# Mutating a minibinder against a DUF3168 protein

The target is a DUF3168 domain-containing protein from Actinomycetes, possibly just one domain of it.

Target sequence: MQFAAVRAAIADAARAVTLPAGAAQLTSTGYTPDSVSAPHFFVGEYTVTYDVTFGRGRDEAEFTCRILVGRQDDRAAQLILDAMLSGAGPASLKGAIEAARGAPGQPALGGLADDLHLARVQGYRWYEHAGTQYVGAELIIRVIGDGRT

Starting binder sequence: SKERMIQILEFLIQIIRLLIDFIDSGEPRYNKKDLIELLDYIRENLKNSDDGKDFEKIYKRIKEIMEEYPDEREAYSKILEYLKEIYEEYKNQ

The two are predicted to dock like this:
Amino acid sequence: MQFAAVRAAIADAARAVTLPAGAAQLTSTGYTPDSVSAPHFFVGEYTVTYDVTFGRGRDEAEFTCRILVGRQDDRAAQLILDAMLSGAGPASLKGAIEAARGAPGQPALGGLADDLHLARVQGYRWYEHAGTQYVGAELIIRVIGDGRT
Amino acid sequence: SKERMIQILEFLIQIIRLLIDFIDSGEPRYNKKDLIELLDYIRENLKNSDDGKDFEKIYKRIKEIMEEYPDEREAYSKILEYLKEIYEEYKNQ
Repeated sequence: MQFAAVRAAIADAARAVTLPAGAAQLTSTGYTPDSVSAPHFFVGEYTVTYDVTFGRGRDEAEFTCRILVGRQDDRAAQLILDAMLSGAGPASLKGAIEAARGAPGQPALGGLADDLHLARVQGYRWYEHAGTQYVGAELIIRVIGDGRT
Repeated sequence: SKERMIQILEFLIQIIRLLIDFIDSGEPRYNKKDLIELLDYIRENLKNSDDGKDFEKIYKRIKEIMEEYPDEREAYSKILEYLKEIYEEYKNQ
């Protein structure tokens, strides 16, 4: 699995959400950035389980991603975050990311993976990033793909 | 632009439905003040654009409805009706 390309593709999929702030549309990175301009989604640490099909050439990766929203209006930022963590709607991260899964029986992420899903959301709290506090959450994304690339 | 206003309206409709769902579940997490703070945030972000004028009308009407209907659930229901009407107007241009 081409992990750097997979991370970039997950970040690209997250940008499909539409937020009302116009010039403050969601930005995203396939890596942990030094600093952010909220709202920002990033793909952070990950673990790999090699050969989950016991020699049939498939690996599994679990990516811990983070969404950081606003910092000035705590209640407004939380309301935006709640909308982004909802299972449906134009702001839904689940909806946007899982749209990149493709149709059943088709490759995911434009062929970078066999499949992906948003496994869970956790860690709904304030996060300090580069000295600034944000409301945010962690999204756990699981990807299965080719163990030979 | 028309596309940006449609996106804002779709988002606000999602927000109002979320607020109603919190009330109907018996676990109201937010109140009218919290909604106003979100609307203020959006208004500030639009103040340097042509869409800011269109949003100002929506902002004022939402605040009027909140004043007219002291009950939050009823106010949110009326706001949802209003937003759906404006959304259809933009879609039909």

All structures and binding outcomes here were predicted from models of the complex, not measured.

## 1. Y41F

Tyr41, on the binder's second helix, only grazed target Ala21 and Ile80. Y41F was predicted to make no real difference to binding, so the starting design remained the incumbent, the best so far. Phe41 packed against target Pro20, and the hydroxyl appeared dispensable in this setting.

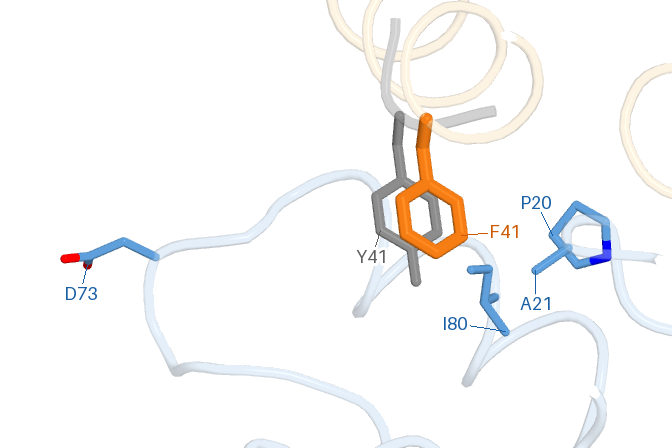
Y41F with target Pro20, Ala21, Asp73 and Ile80; close-ups show the old side chain in gray, the new in orange and target residues in blue. Each close-up shows one of several predicted models, with close polar atoms joined by dashes; only those that persist from model to model count as bonds in the text.

## 2. I8T/E68K

In the binder, Ile8 on the first helix brushed target Pro20, while Glu68 on the third made no lasting contact. The predicted outcome of I8T/E68K was an improvement, and this candidate became the incumbent.

Thr8 hydrogen-bonded to the backbone of target Ala21, and Lys68 stayed off the interface. Binder Phe11 gained packing on target Leu19 and Ile80, and binder Gln14 on target Ala91. A hydroxyl plausibly suits a loop's exposed backbone, though neither mutation was tested alone.

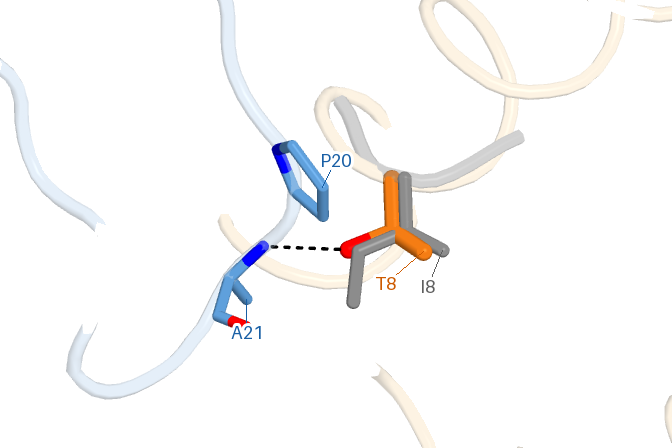
I8T with target Pro20 and Ala21.

## 3. R4N

Arg4, early in the binder's first helix, lay against target Ala21. The modelled interaction benefited from R4N, which was carried forward.

Asn4 kept that packing. Binder Gln7 gained a hydrogen bond to the backbone of target Leu19, and binder Arg29 packed on target Tyr124, while binder Phe11 left target Ile80. The shorter side chain may have let the helix settle against the loop.

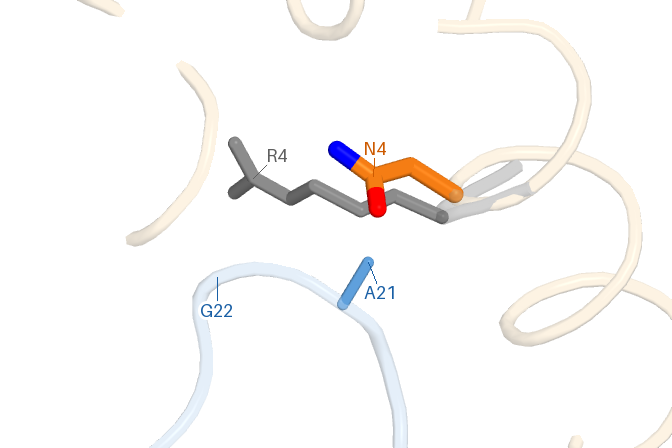
R4N with target Ala21 and Gly22.

## 4. E10A/E37I

Binder Glu10, on the first helix, packed against target Pro90; Glu37, on the second, skimmed target Arg75. Predicted affinity was higher with E10A/E37I, and both joined the incumbent.

Ala10 scarcely reached Pro90, Ile37 packed on target Asp73, and binder Leu38 lost target Ala76. Removing a negative charge near Asp73 may have helped, but the mutations' contributions could not be separated.

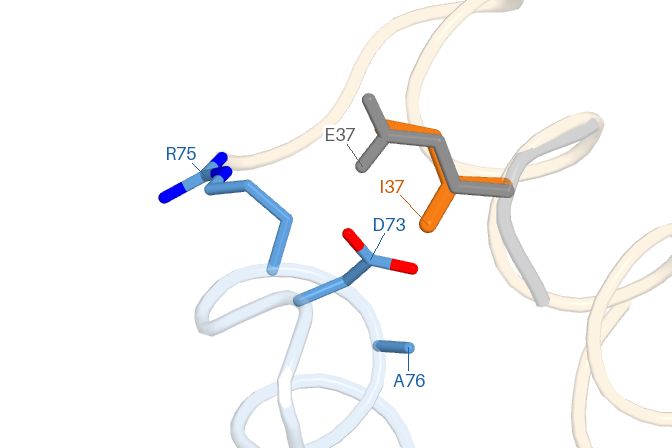
E37I with target Asp73, Arg75 and Ala76.

## 5. Q14L/I37F

Gln14, on the binder's first helix, hydrogen-bonded to the backbones of target Ala83, Ala88 and Ala91 and packed along Gly89 to Ala91. Binder Ile37 rested on target Asp73. In predicted binding, Q14L/I37F fell far short of the incumbent and was discarded.

No reliable pose emerged. Leucine cannot make the glutamine amide's hydrogen bonds, a likely cost, although the larger Phe37 could also have interfered.

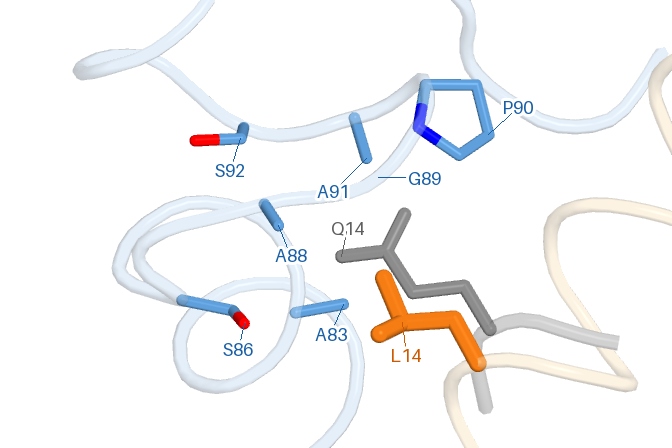
Q14L with target Ala83, Ser86, Ala88, Gly89, Pro90, Ala91 and Ser92.

## 6. F22L/L38N

Binder Phe22, on the first helix, lightly touched target Asp82, and Leu38, on the second, packed against target Leu79 and Ile80. With F22L/L38N, computed binding dropped sharply, and the incumbent stood.

The candidate could not be placed with confidence. Polar asparagine probably suits that greasy patch poorly, and shrinking Phe22 may have disturbed the binder's own packing.

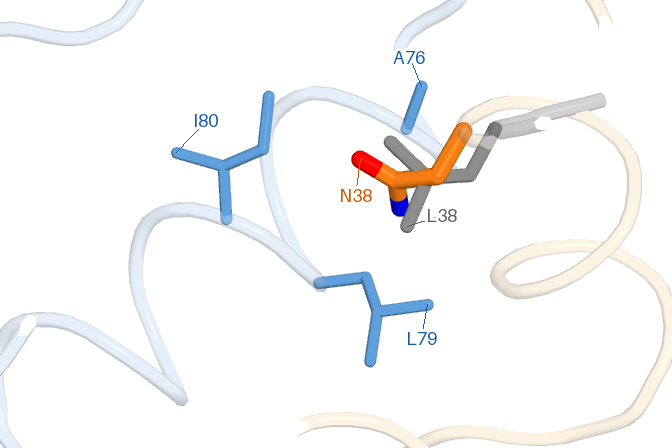
L38N laid onto the earlier design's pose, with target Ala76, Leu79 and Ile80.

## 7. T8I/Y41G

Binder Thr8 bonded to the backbone of target Ala21, and binder Tyr41 now packed on target Ala23 and Arg71. T8I/Y41G was predicted to bind far worse and was rejected.

Ile8 traded the hydrogen bond for packing on target Pro20, and Gly41 had no stable contact. Binder Gln7 and Gln14 lost their bonds to target Leu19 and Ala88, respectively, and binder Asp34 came near the like-charged target Asp73. Glycine both removes the ring and destabilizes helices, so either mutation could have contributed.

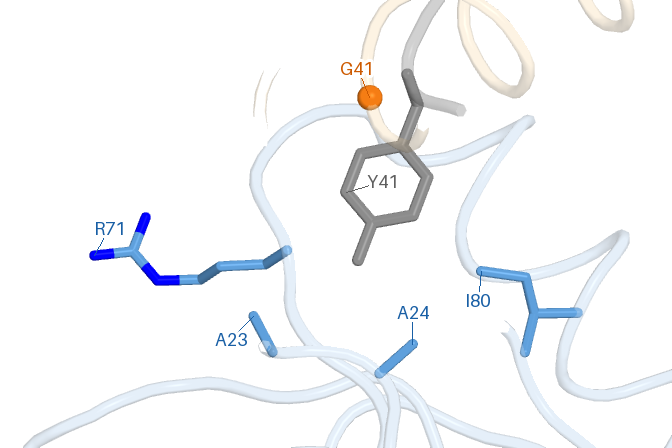
Y41G with target Ala23, Ala24, Arg71 and Ile80.

## 8. D71S/S77V

Neither Asp71, in a binder loop, nor Ser77, on its fourth helix, steadily touched the target. D71S/S77V brought essentially no change in predicted binding, and the incumbent was kept. The replacements also stayed off the interface, presumably explaining the tie.

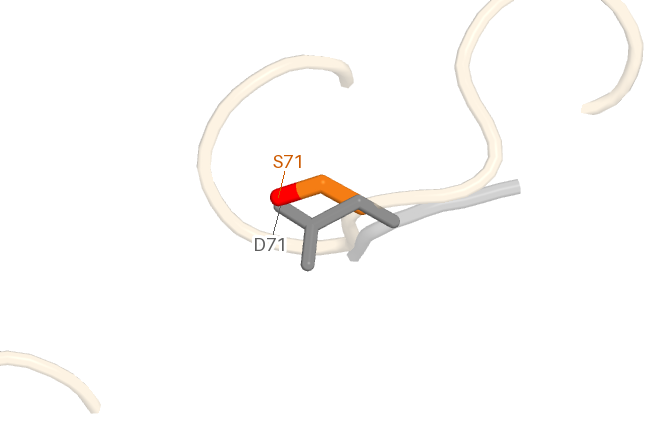
D71S, with no target residue close enough to be drawn.

## 9. Q7M/I42R

Binder Gln7, on the first helix, packed on target Thr18 and bonded to the Leu19 backbone. Binder Ile42, on the second, packed on target Pro20. The modelled interaction suffered badly with Q7M/I42R, which was set aside.

There was no trustworthy pose to inspect. Methionine lacks the bonding amide, and arginine brings charge to a nonpolar contact; either could have been costly.

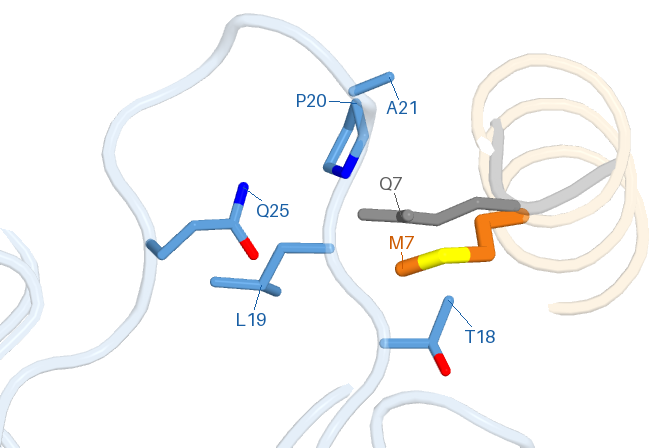
Q7M laid onto the earlier design's pose, with target Thr18, Leu19, Pro20, Ala21 and Gln25.

## 10. Q14S/L18V

Binder Gln14 held its backbone hydrogen bonds, and Leu18, a helical turn along, packed on target Asp82 and Ala83. Predicted affinity for Q14S/L18V was much lower than the incumbent's, so neither was kept.

Ser14 made none of those bonds and only brushed target Gly89 to Ala91, whereas Val18 retained leucine's partners. Added packing of binder Ala10 and Phe11 on target Pro90 and Ile80, respectively, did not compensate. Serine was probably too short, though valine might have contributed.

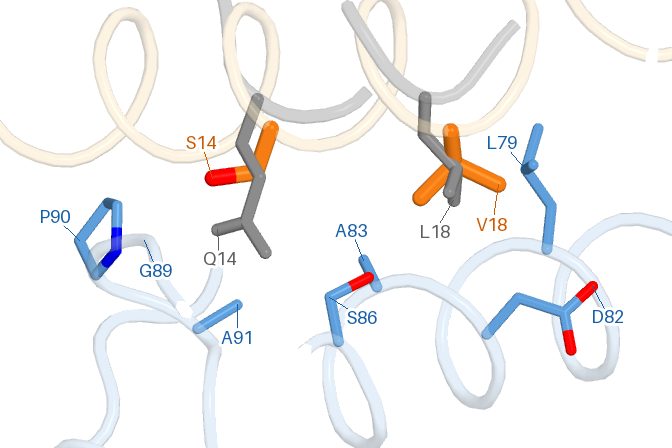
Q14S/L18V with target Leu79, Asp82, Ala83, Ser86, Gly89, Pro90 and Ala91.

## 11. L19W/Y30H

Leu19, on the binder's first helix, grazed target Leu79. Tyr30, in the following loop, packed on target Arg75, Gln78, Leu79 and Asp82, hydrogen-bonding to Asp82 and the backbones of Gln78 and Leu79. L19W/Y30H greatly underperformed the incumbent in predicted binding and was dropped.

Its placement was uncertain. Histidine probably could not match tyrosine's reach, and tryptophan may have crowded the interface.

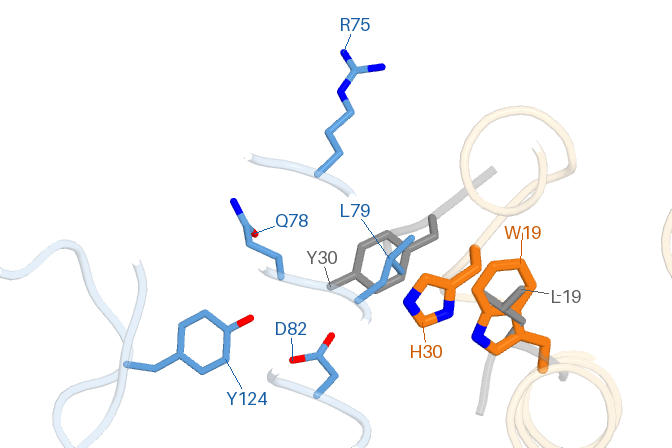
L19W/Y30H with target Arg75, Gln78, Leu79, Asp82 and Tyr124.

## 12. Q14S

Binder Gln14, bonded to the backbones of target Ala83, Ala88 and Ala91, was now mutated alone. With Q14S, computed binding fell steeply, and the incumbent stayed.

No dependable pose was found, so serine was damaging even without L18V. Together with the leucine candidate, this suggested that the site needs both length and hydrogen-bonding ability.

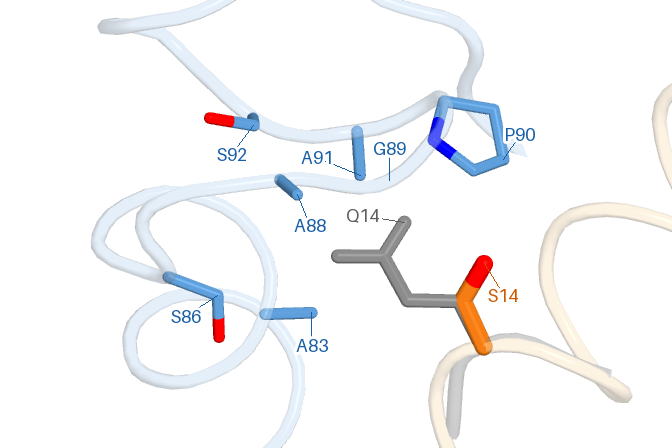
Q14S laid onto the earlier design's pose, with target Ala83, Ser86, Ala88, Gly89, Pro90, Ala91 and Ser92.

## 13. I15F

Ile15, on the binder's first helix, packed against target Leu79. I15F was predicted to make binding far worse and was not adopted.

Phe15 still met Leu79, and binder Thr8 and Phe11 gained packing. However, binder Leu18 lost target Asp82, while binder Arg29 lost its salt bridge to Asp82 and its backbone hydrogen bond to target Arg75. The bulky ring may have levered that end of the interface apart.

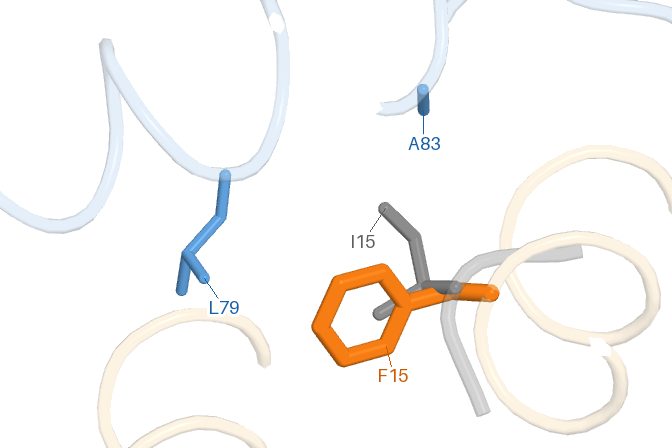
I15F with target Leu79 and Ala83.

## 14. I15V

The same binder Ile15, resting on target Leu79, was changed to valine. The predicted outcome was about level, leaving the incumbent in place.

Val15 only lightly touched target Leu79 and Ala83, and binder Phe11 picked up target Ile80. This position seemed to tolerate lost bulk better than added bulk.

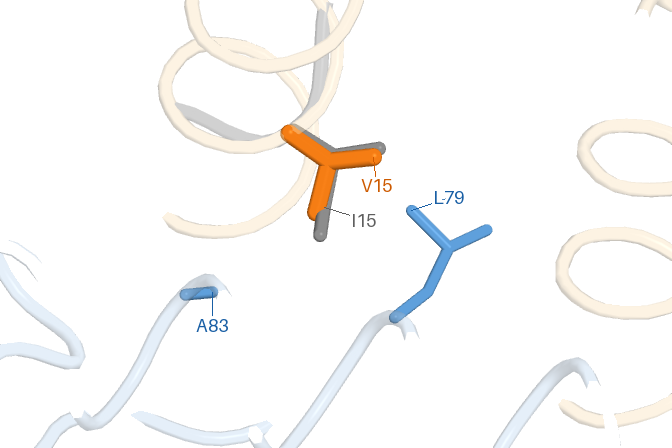
I15V with target Leu79 and Ala83.

## 15. Y41F/L46E

On the binder's second helix, Tyr41 packed against target Ala23 and Arg71, and Leu46 against target Ala21. The modelled interaction suffered with Y41F/L46E, and the pair was rejected.

Phe41 kept only Ala23, and Glu46 just reached target Gly22. Binder Gln7 and Thr8 lost their bonds to the target backbone. The earlier Y41F tie cast suspicion on the charged Glu46, but that tie came from a different background.

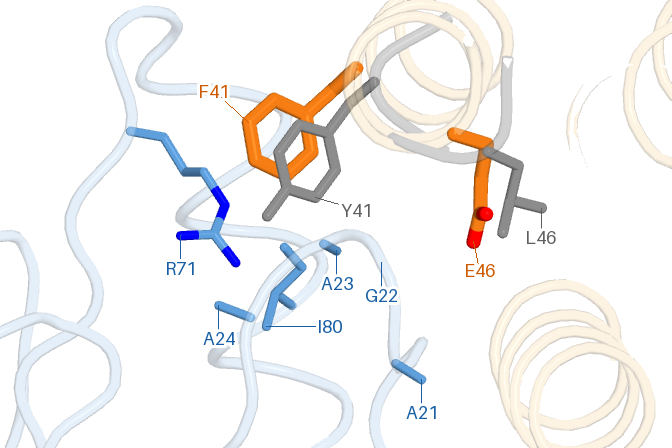
Y41F/L46E with target Ala21, Gly22, Ala23, Ala24, Arg71 and Ile80.

## 16. F11W

Phe11, on the binder's first helix, packed among target Leu19, Pro20 and Ala91. Predicted affinity was lower with F11W, so phenylalanine stayed.

Trp11 kept Pro20 and reached target Ile80 but lost Leu19 and Ala91. The larger ring apparently fitted less well between the target's loops.

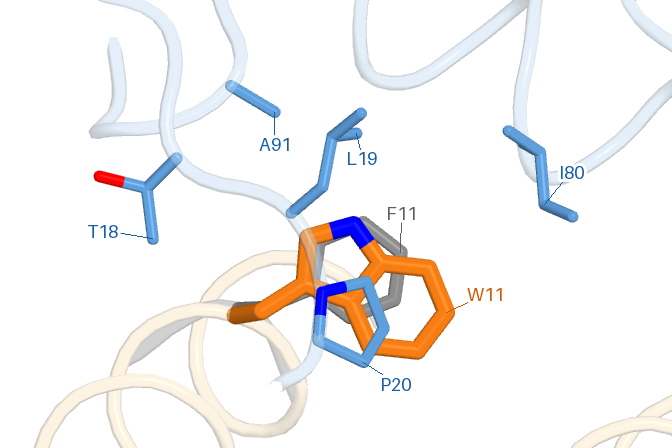
F11W with target Thr18, Leu19, Pro20, Ile80 and Ala91.

## 17. Q7V/L46N

Binder Gln7 contacted target Thr18 and the Leu19 backbone, while binder Leu46 packed on target Ala21. Q7V/L46N trailed the incumbent badly in predicted binding and was discarded.

Val7 packed on target Thr18 and Pro20 without the hydrogen bond, and Asn46 merely skimmed target Gly22. Binder Asn4 and Asn45 gained bonds to the target backbone, but binder Thr8 lost its own, and binder Ile42 left Pro20. The grip on this loop seemed to have shifted unfavorably, through either mutation or both.

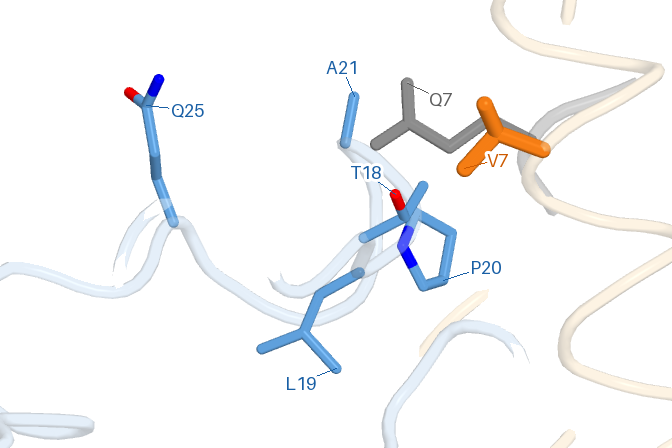
Q7V with target Thr18, Leu19, Pro20, Ala21 and Gln25.

## What this target wants from a binder

The best design was candidate 4, carrying R4N/I8T/E10A/E37I/E68K. It had a confidently modelled interface and was predicted to bind far better than the start.

Final binder sequence: SKENMIQTLAFLIQIIRLLIDFIDSGEPRYNKKDLIILLDYIRENLKNSDDGKDFEKIYKRIKEIMEKYPDEREAYSKILEYLKEIYEEYKNQ

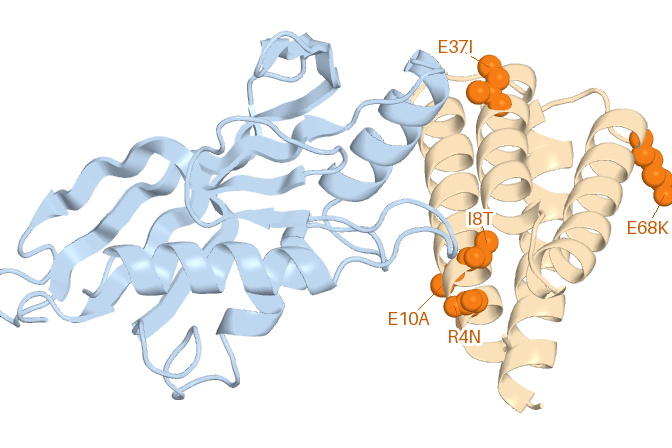
The final complex, with the target in pale blue, the binder in pale orange and side chains that differ from the start as orange spheres.

The predictions favored polar side chains that reach exposed target backbone. Binder Gln14, bonding to target Ala83, Ala88 and Ala91, was the clearest case. Binder Gln7 and Thr8 served target Leu19 and Ala21 similarly, though their evidence came from paired mutations. Nearby, binder position 4 did better with asparagine than arginine.

They also favored closely fitted nonpolar packing: phenylalanine at binder position 11, and isoleucine or valine at 15. The best design kept Leu38 against target Leu79 and Ile80, and Ile42, Leu46 and the ring of Tyr41 against the target's Pro20 to Ala23 loop. Along the target's helix, it retained Tyr30's packing and hydrogen bonds, plus salt bridges from binder Arg29 to target Asp82 and binder Asp34 to target Arg75.

The predictions argued against larger rings at binder positions 11 and 15 and against shortening Gln14. Less directly, they discouraged removing the amide at 7 or 14, polar or charged replacements at 38, 42 and 46, histidine at 30 and glycine at 41.